The target is a putative T6SS immunity periplasmic lipoprotein from Tatumella: MIKHTLLCVPVLLTGCCGPGDRLPEIRYAQVNLSGKLPCITYAVSQGDHISAVQIASESSEGRAFFRFFTEDPPFPKKGQCLPLFEYPFKSAMSYSVYYSIYNINNPETFEVKARFTLSDQK

The starting design is a helical minibinder of 69 residues: QDIAELVERVREAIRQLEAAGRRDVVDNVAEQFEELAERAAEAEDPAERERYRRLMERLYRAVARILYQ

The two are predicted to dock like this:
């Protein structure tokens, strides 16, 4: 009698793996700070394109830069620095940058995150 | 799923951005959202309507990242 109760309910939780409201996986970028501007890169796959960009300073929660692409989204090239959209980075501050990535051939989506601190010396 | 429901979700997310003091983000998003919603409502081709629905869904996810980080 008692053992039958355990089998009936959990089996139908296959839908619980959450379509809907999950935020995409985060993948961490490489950041090179040797030049005038940060150079952010990741392992680009063919067909990847940038759907959205967010740039924020950590010190103020202040001005989030945000841009969403509907037509002609940027298609990053492997080994190329990701676009920074002329964001006015200041020395001696920490930043977080997120790129929302979609692929023309693969339904999986993810975000590329870079976090870095710029030095005092420009 | 449903375009009308998605439109209401995006509108609510934009209101939450405004309430959080993120007006500079709202100004960048609101015009694009209005255009997507209008094109989706006016589209007679189901494939075109689905394209606008997917773009609104991408916009919603990007805004959600800002709200929940």

The site is a stretch of the target's β-sheet and its flanking loops. Binder helix 2 runs along the strand carrying target Phe66 and Phe68, hydrogen-bonding to its backbone. Helix 3 meets the same rings and reaches across to target His49, Gln54, Tyr98, Tyr102 and Glu111. All structures and binding verdicts here come from computation, with no experiment behind them. Each variant is built on and compared with the parent, the best design so far.

With R58G/R65I, the modelled interface deteriorates sharply. Binder Arg58 hydrogen-bonds to target His49 and lies against Phe68 and Tyr102; glycine offers only a backbone bond to Tyr102. Binder Ile65 still touches target Tyr98 and Glu111, but cannot reproduce arginine's salt bridge to Glu111 or its bond to the Pro24 backbone. Either loss could be costly.

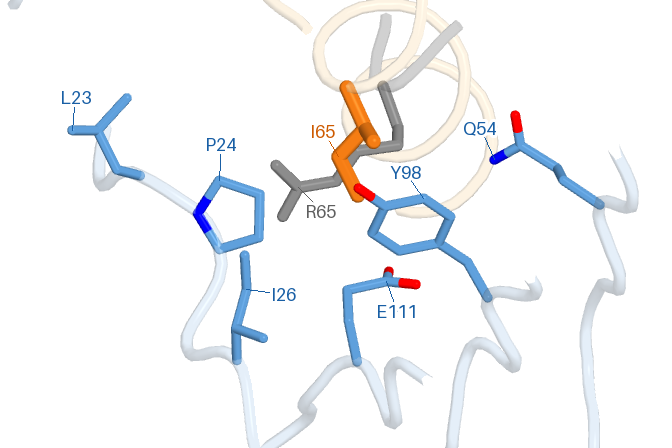
R65I near target Pro24, Tyr98 and Glu111, with the old side chain gray, the new one orange and target residues blue. Dashes in these pictures mark polar contacts in a single prediction; only those that persist from model to model count as bonds in the text.

L36S/A64W/Q69V is far inferior by the score. Binder Ser36 lets go of target Thr70, and Val69 trades a hydrogen bond to target Gln54 for contact with Tyr98. The new tryptophan reaches target Gly18 and Pro19, apparently too little compensation.

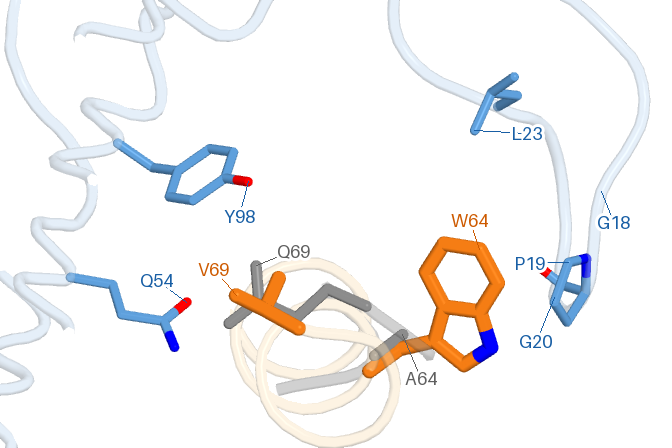
A64W and Q69V beside target Gly18, Pro19, Gln54 and Tyr98.

R39G/R58Q/L59Y makes the modelled interface deteriorate greatly. Glycine removes the salt bridge to target Glu71. In a shifted pose, binder Gln58 bonds to target Ser51 and the Ile101 backbone instead of His49. Binder Leu59 spans target Phe66 and Phe68, whereas tyrosine keeps only Phe68.

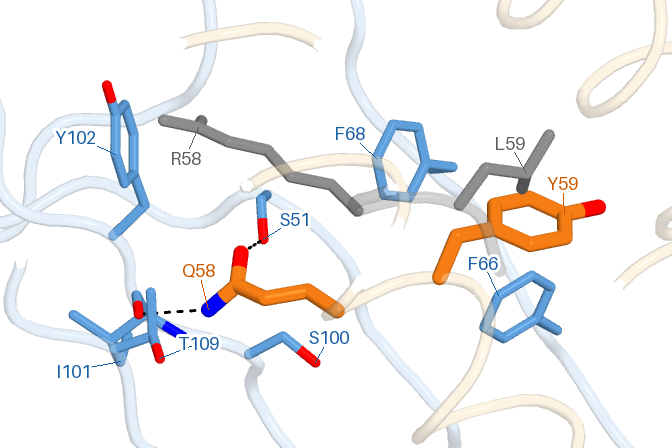
R58Q and L59Y among target Ser51, Phe66, Phe68 and Ile101.

The variant L59V/R61L/Q69D is much inferior by the score. The shorter binder Val59 loses target Phe66, and Asp69 gives up the bond to target Gln54, although Leu61 settles against target Pro24. Binder Gln32 also loses its bond to the target Phe68 backbone.

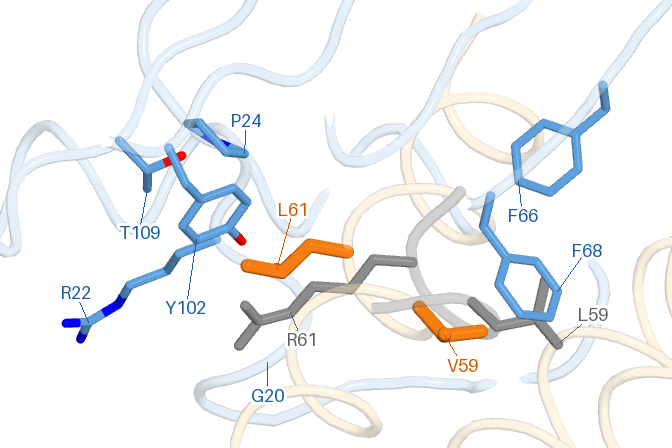
R61L and L59V with target Pro24, Phe66 and Phe68.

With D24E/R61L, the modelled interface improves, and this becomes the parent. Binder Glu24, like the aspartate, only grazes target Arg63 and Ala64, and position 61 stays peripheral, so the contacts do not explain the gain. Since Leu61 is tolerated here, the previous loss more likely stems from L59V or Q69D.

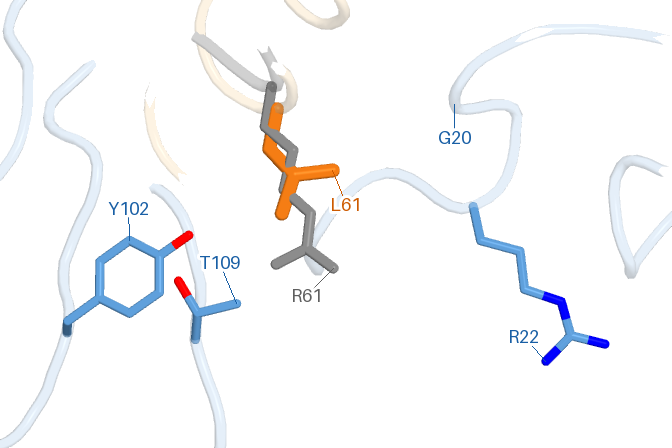
R61L near target Arg22, Tyr102 and Thr109.

Q16M/L55I/L59V scores as far inferior to this new parent. Binder position 16 has no lasting contact either way. Ile55 gives up target Thr70, and Val59 again misses target Phe66. The binder moves, and its Arg58 leaves target His49 and Phe68. Two β-branched residues may also sit poorly in helix 3.

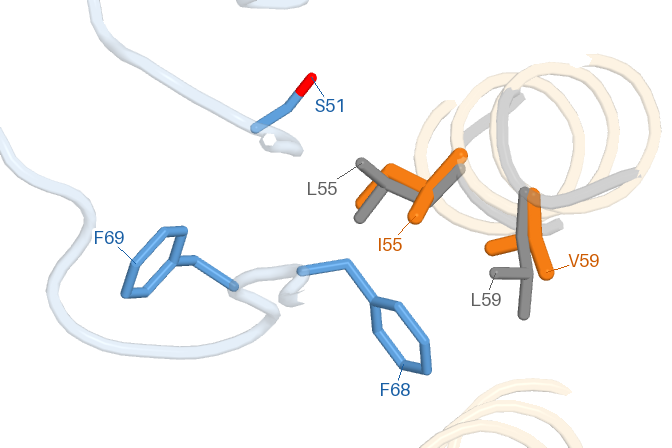
L55I and L59V by target Ser51, Phe68 and Phe69, with the old binder superposed on the new pose.

Under N28W/R65H, the modelled interface deteriorates severely. Binder Trp28 covers target Phe66 and Arg67, but the pose changes and binder Gln32 loses target Phe68. Binder His65 retains contact with target Ile26, Tyr98 and Glu111 without arginine's salt bridge or backbone bond, as one might expect of a shorter, mostly neutral residue.

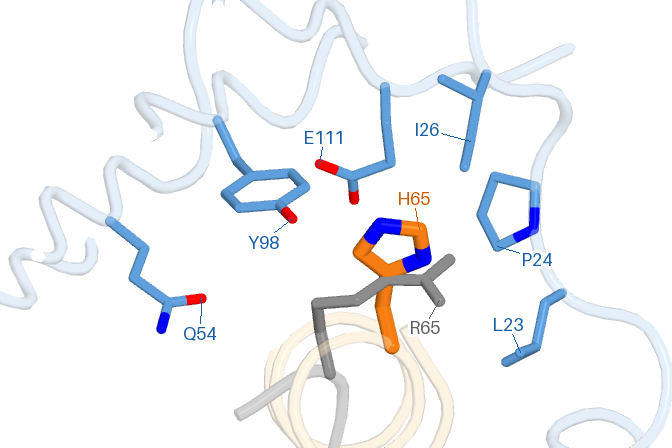
R65H among target Pro24, Ile26, Tyr98 and Glu111.

V29L/Q32E/A64F is inferior by a wide margin in the score. Binder Leu29 keeps target Phe66, Glu32 still bonds to the target Phe68 backbone, and Phe64 finds target Leu13. The cost may lie in the accompanying shift, which takes binder Val25 off target Phe66, and binder Leu36 and Leu55 off target Thr70.

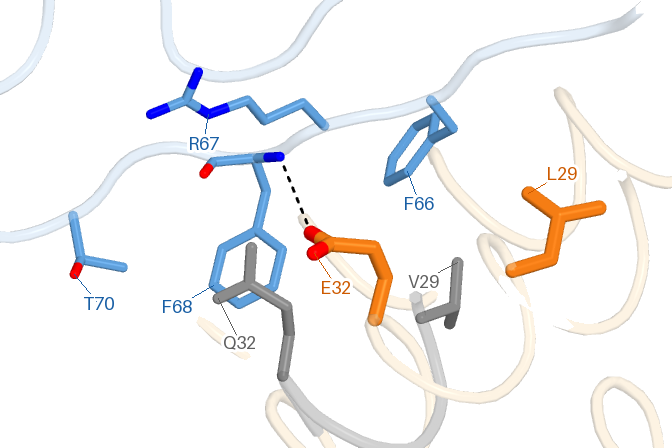
Q32E and V29L along target Phe66, Arg67, Phe68 and Thr70.

R22Q/R58H brings a steep deterioration of the modelled interface. Binder position 22 loses only a glancing contact with target Gln54. Binder His58 stays against target Phe68 and Tyr102 but makes no bond to His49. As the pose shifts, binder Leu59 also slips off target Phe66.

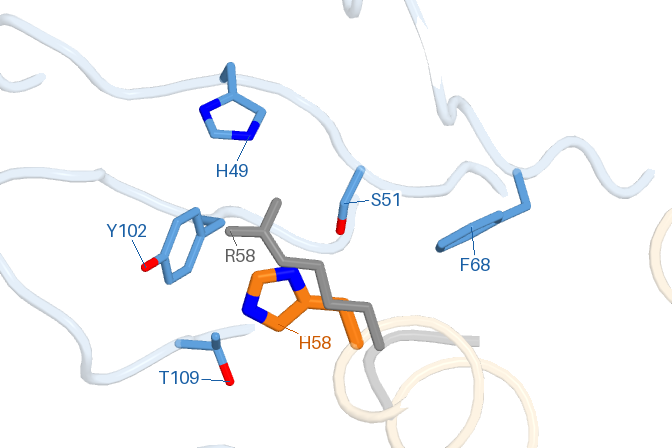
R58H beside target His49, Phe68 and Tyr102.

R58K/R65N is inferior by the score. Lysine preserves the charge and the aromatic contacts, yet lacks the bond to target His49, perhaps because it has no broad guanidinium group. Binder Asn65 merely touches target Glu111, abandoning the rest of arginine's network.

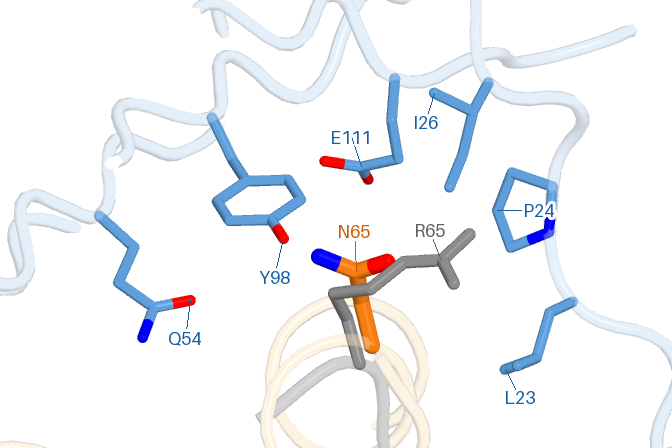
R65N near target Pro24, Ile26, Tyr98 and Glu111.

With V25A/L59R, the modelled interface deteriorates drastically. The binder cannot be placed reliably, so there are no new contacts to read. In the parent, both positions touch target Phe66; shrinking one and charging the other plausibly spoils a hydrophobic patch.

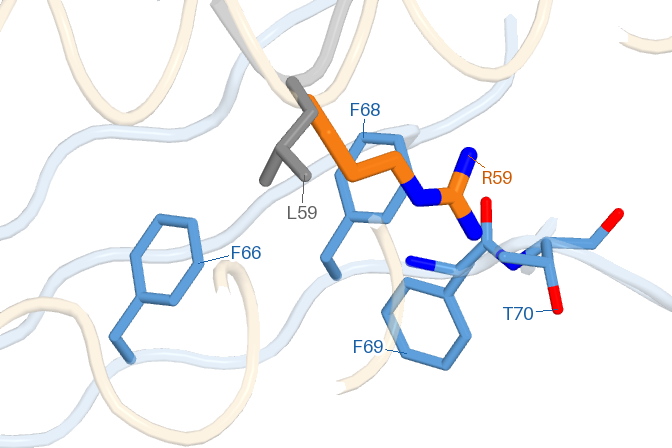
L59R by target Phe66 and Phe68, with the variant superposed on the parent's pose.

N28Q/R58N/Y68H is superior by the score, and all three edits carry forward. Binder Gln28 rests on target Phe66, which asparagine only brushes in the parent, and His68 adds target Gly20 to its Leu23 contact. Binder Asn58 exchanges target His49 for bonds to Ser51 and the Ile101 backbone. The pose shifts, bringing binder Val29 and Leu36 onto target Phe68. Gln58 makes similar bonds in a losing variant, so those alone cannot be credited.

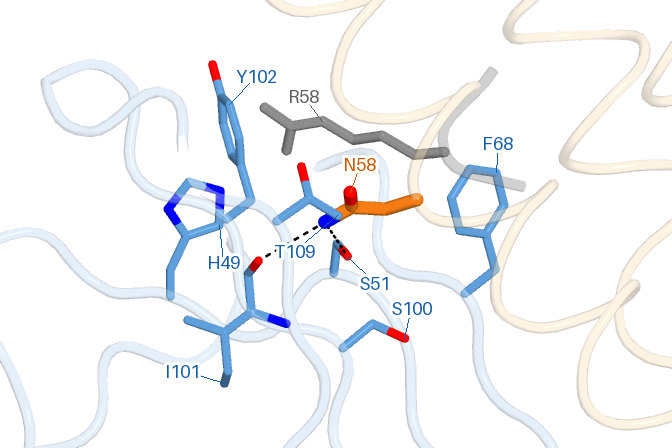
R58N among target His49, Ser51, Ile101 and Tyr102.

On this parent, L59M/Q69V causes the modelled interface to deteriorate markedly. Methionine, though hydrophobic, holds target Phe68 without Phe66, and valine cannot make the hydrogen bond that binder Gln69 now forms with target Tyr98. Binder Arg65 regains several contacts without rescuing the variant.

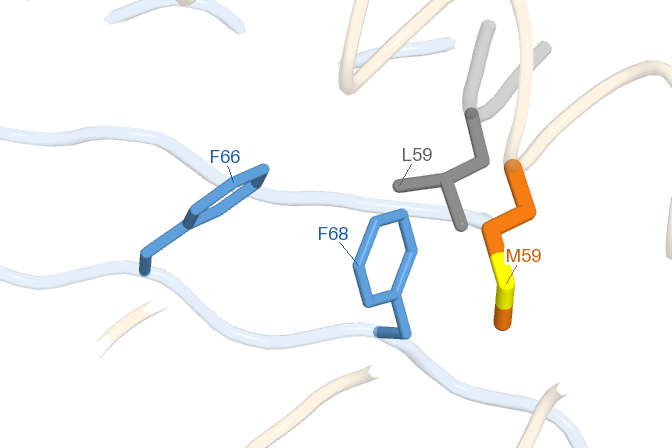
L59M next to target Phe66 and Phe68.

By the score, A13Q/N58D is greatly inferior. Binder Gln13 loses alanine's contact with target Pro19. Asp58 bonds to target Tyr102 in place of Ser51 and the Ile101 backbone, possibly because a carboxylate cannot donate hydrogen bonds as the amide does.

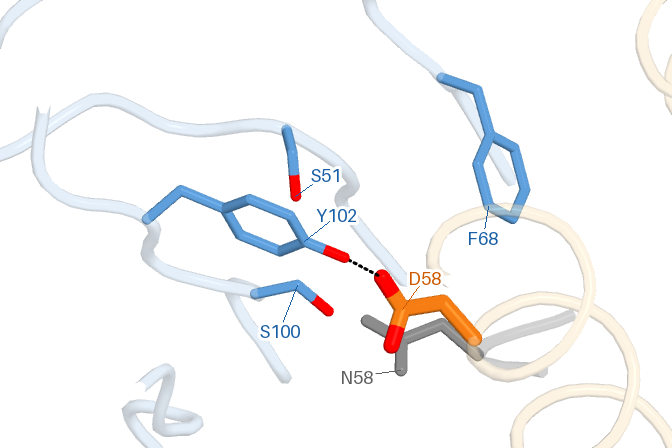
N58D near target Ser51, Ser100 and Tyr102, with the old binder superposed on the new pose.

V29I/N58R improves the modelled interface and becomes the parent. The restored binder Arg58 recovers target His49, Phe68 and Tyr102, while Ile29 keeps target Phe66 but drops Phe68. In the altered pose, binder Glu24 and Gln28 both bond to the backbone of target Ala64. This added hold on the target's main chain may contribute, but the two edits cannot be separated.

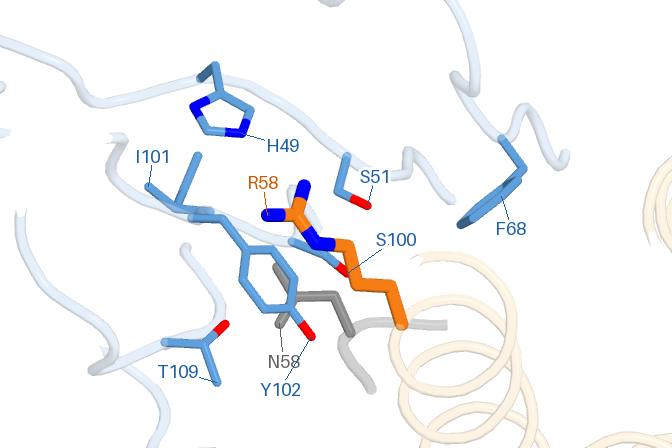
N58R beside target His49, Phe68 and Tyr102.

V7I/L59M proves inferior by the score. Binder position 7 has no stable target contact, and Met59 once more loses target Phe66, making it the likelier cause. Binder Gln28 also releases target Ala64 and Phe65.

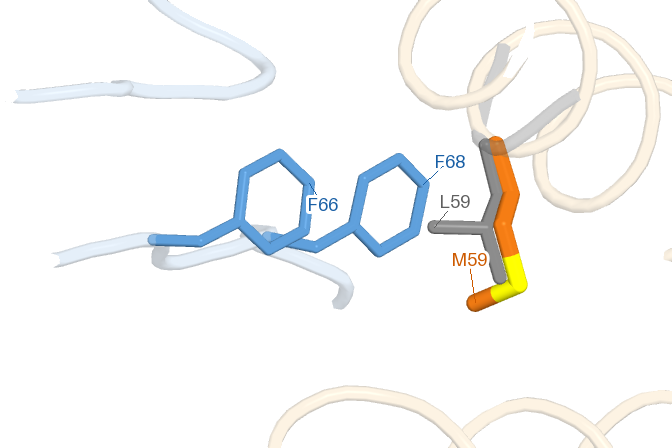
L59M with target Phe66 and Phe68.

With Q32N/A64M/I66Y, the modelled interface deteriorates. Binder Gln32 bonds to the backbone of both target Phe66 and Phe68; the shorter asparagine bonds only to Phe66. Binder Met64 finds no lasting partner. Tyr66 gains backbone bonds to target Ile55 and Phe65 but leaves target Phe66, and the pose moves. The new polar contacts seem not to repay these losses.

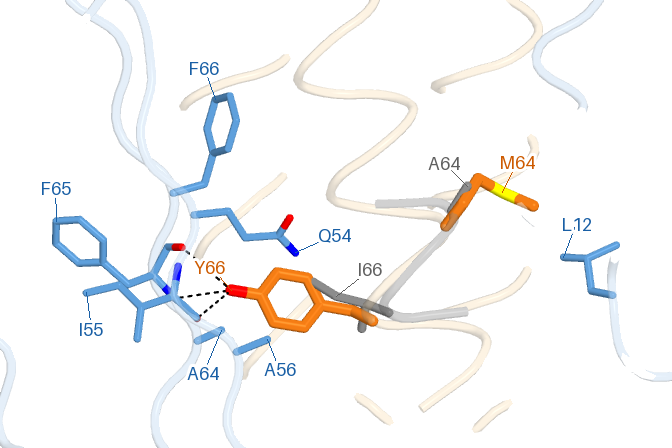
I66Y and A64M near target Gln54, Ile55, Phe65 and Phe66, with the old binder superposed on the new pose.

The best design overall is the V29I/N58R variant, which differs from the start by D24E/N28Q/V29I/R61L/Y68H. It is far superior to the start by the score, and its interface is predicted with confidence: QDIAELVERVREAIRQLEAAGRREVVDQIAEQFEELAERAAEAEDPAERERYRRLMERLYLAVARILHQ

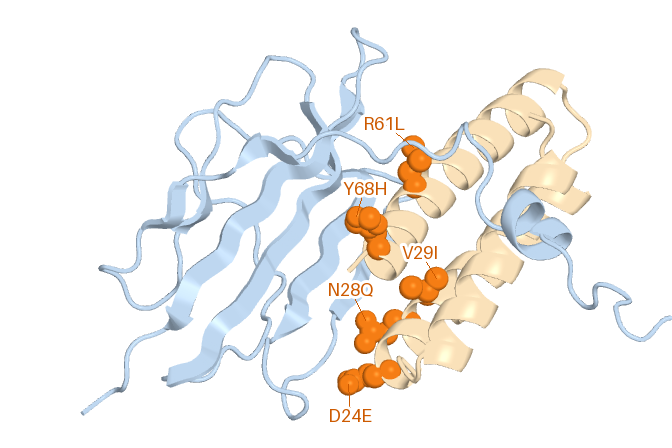
The final complex, with the target pale blue, the binder pale orange and side chains that differ from the start as orange spheres.

The predictions favor, first, an aliphatic cover for target Phe66, supplied by binder Ile29, Leu59, Ala62 and Ile66. Leu59 also reaches target Phe68, and every variant replacing it fares worse: valine, methionine and tyrosine lose Phe66, and the arginine variant has no reliable pose. Alongside this patch, they favor polar side chains long enough to reach the target backbone from Ala64 to Phe68, namely binder Glu24, Gln28 and Gln32.

On helix 3, they favor binder Arg58, bonding to target His49 while lying against Phe68 and Tyr102, although asparagine works in another pose. Binder Arg65 ends up against target Ile26 and Tyr98 and bonded to the Pro24 backbone, and binder Gln69 bonds to target Gln54; no variant replacing either comes out ahead. Binder Leu61 and His68 cover the target loop at Pro24 and Leu23.

The changes to avoid in the binder are substitutions of Leu59, shorter residues at 65, loss of the amide at 69, and bulky residues at 64. Because every variant combines edits, these are inferences from recurring patterns, and together they suggest that new peripheral contacts seldom make up for a disturbed fit around the target's two central phenylalanines.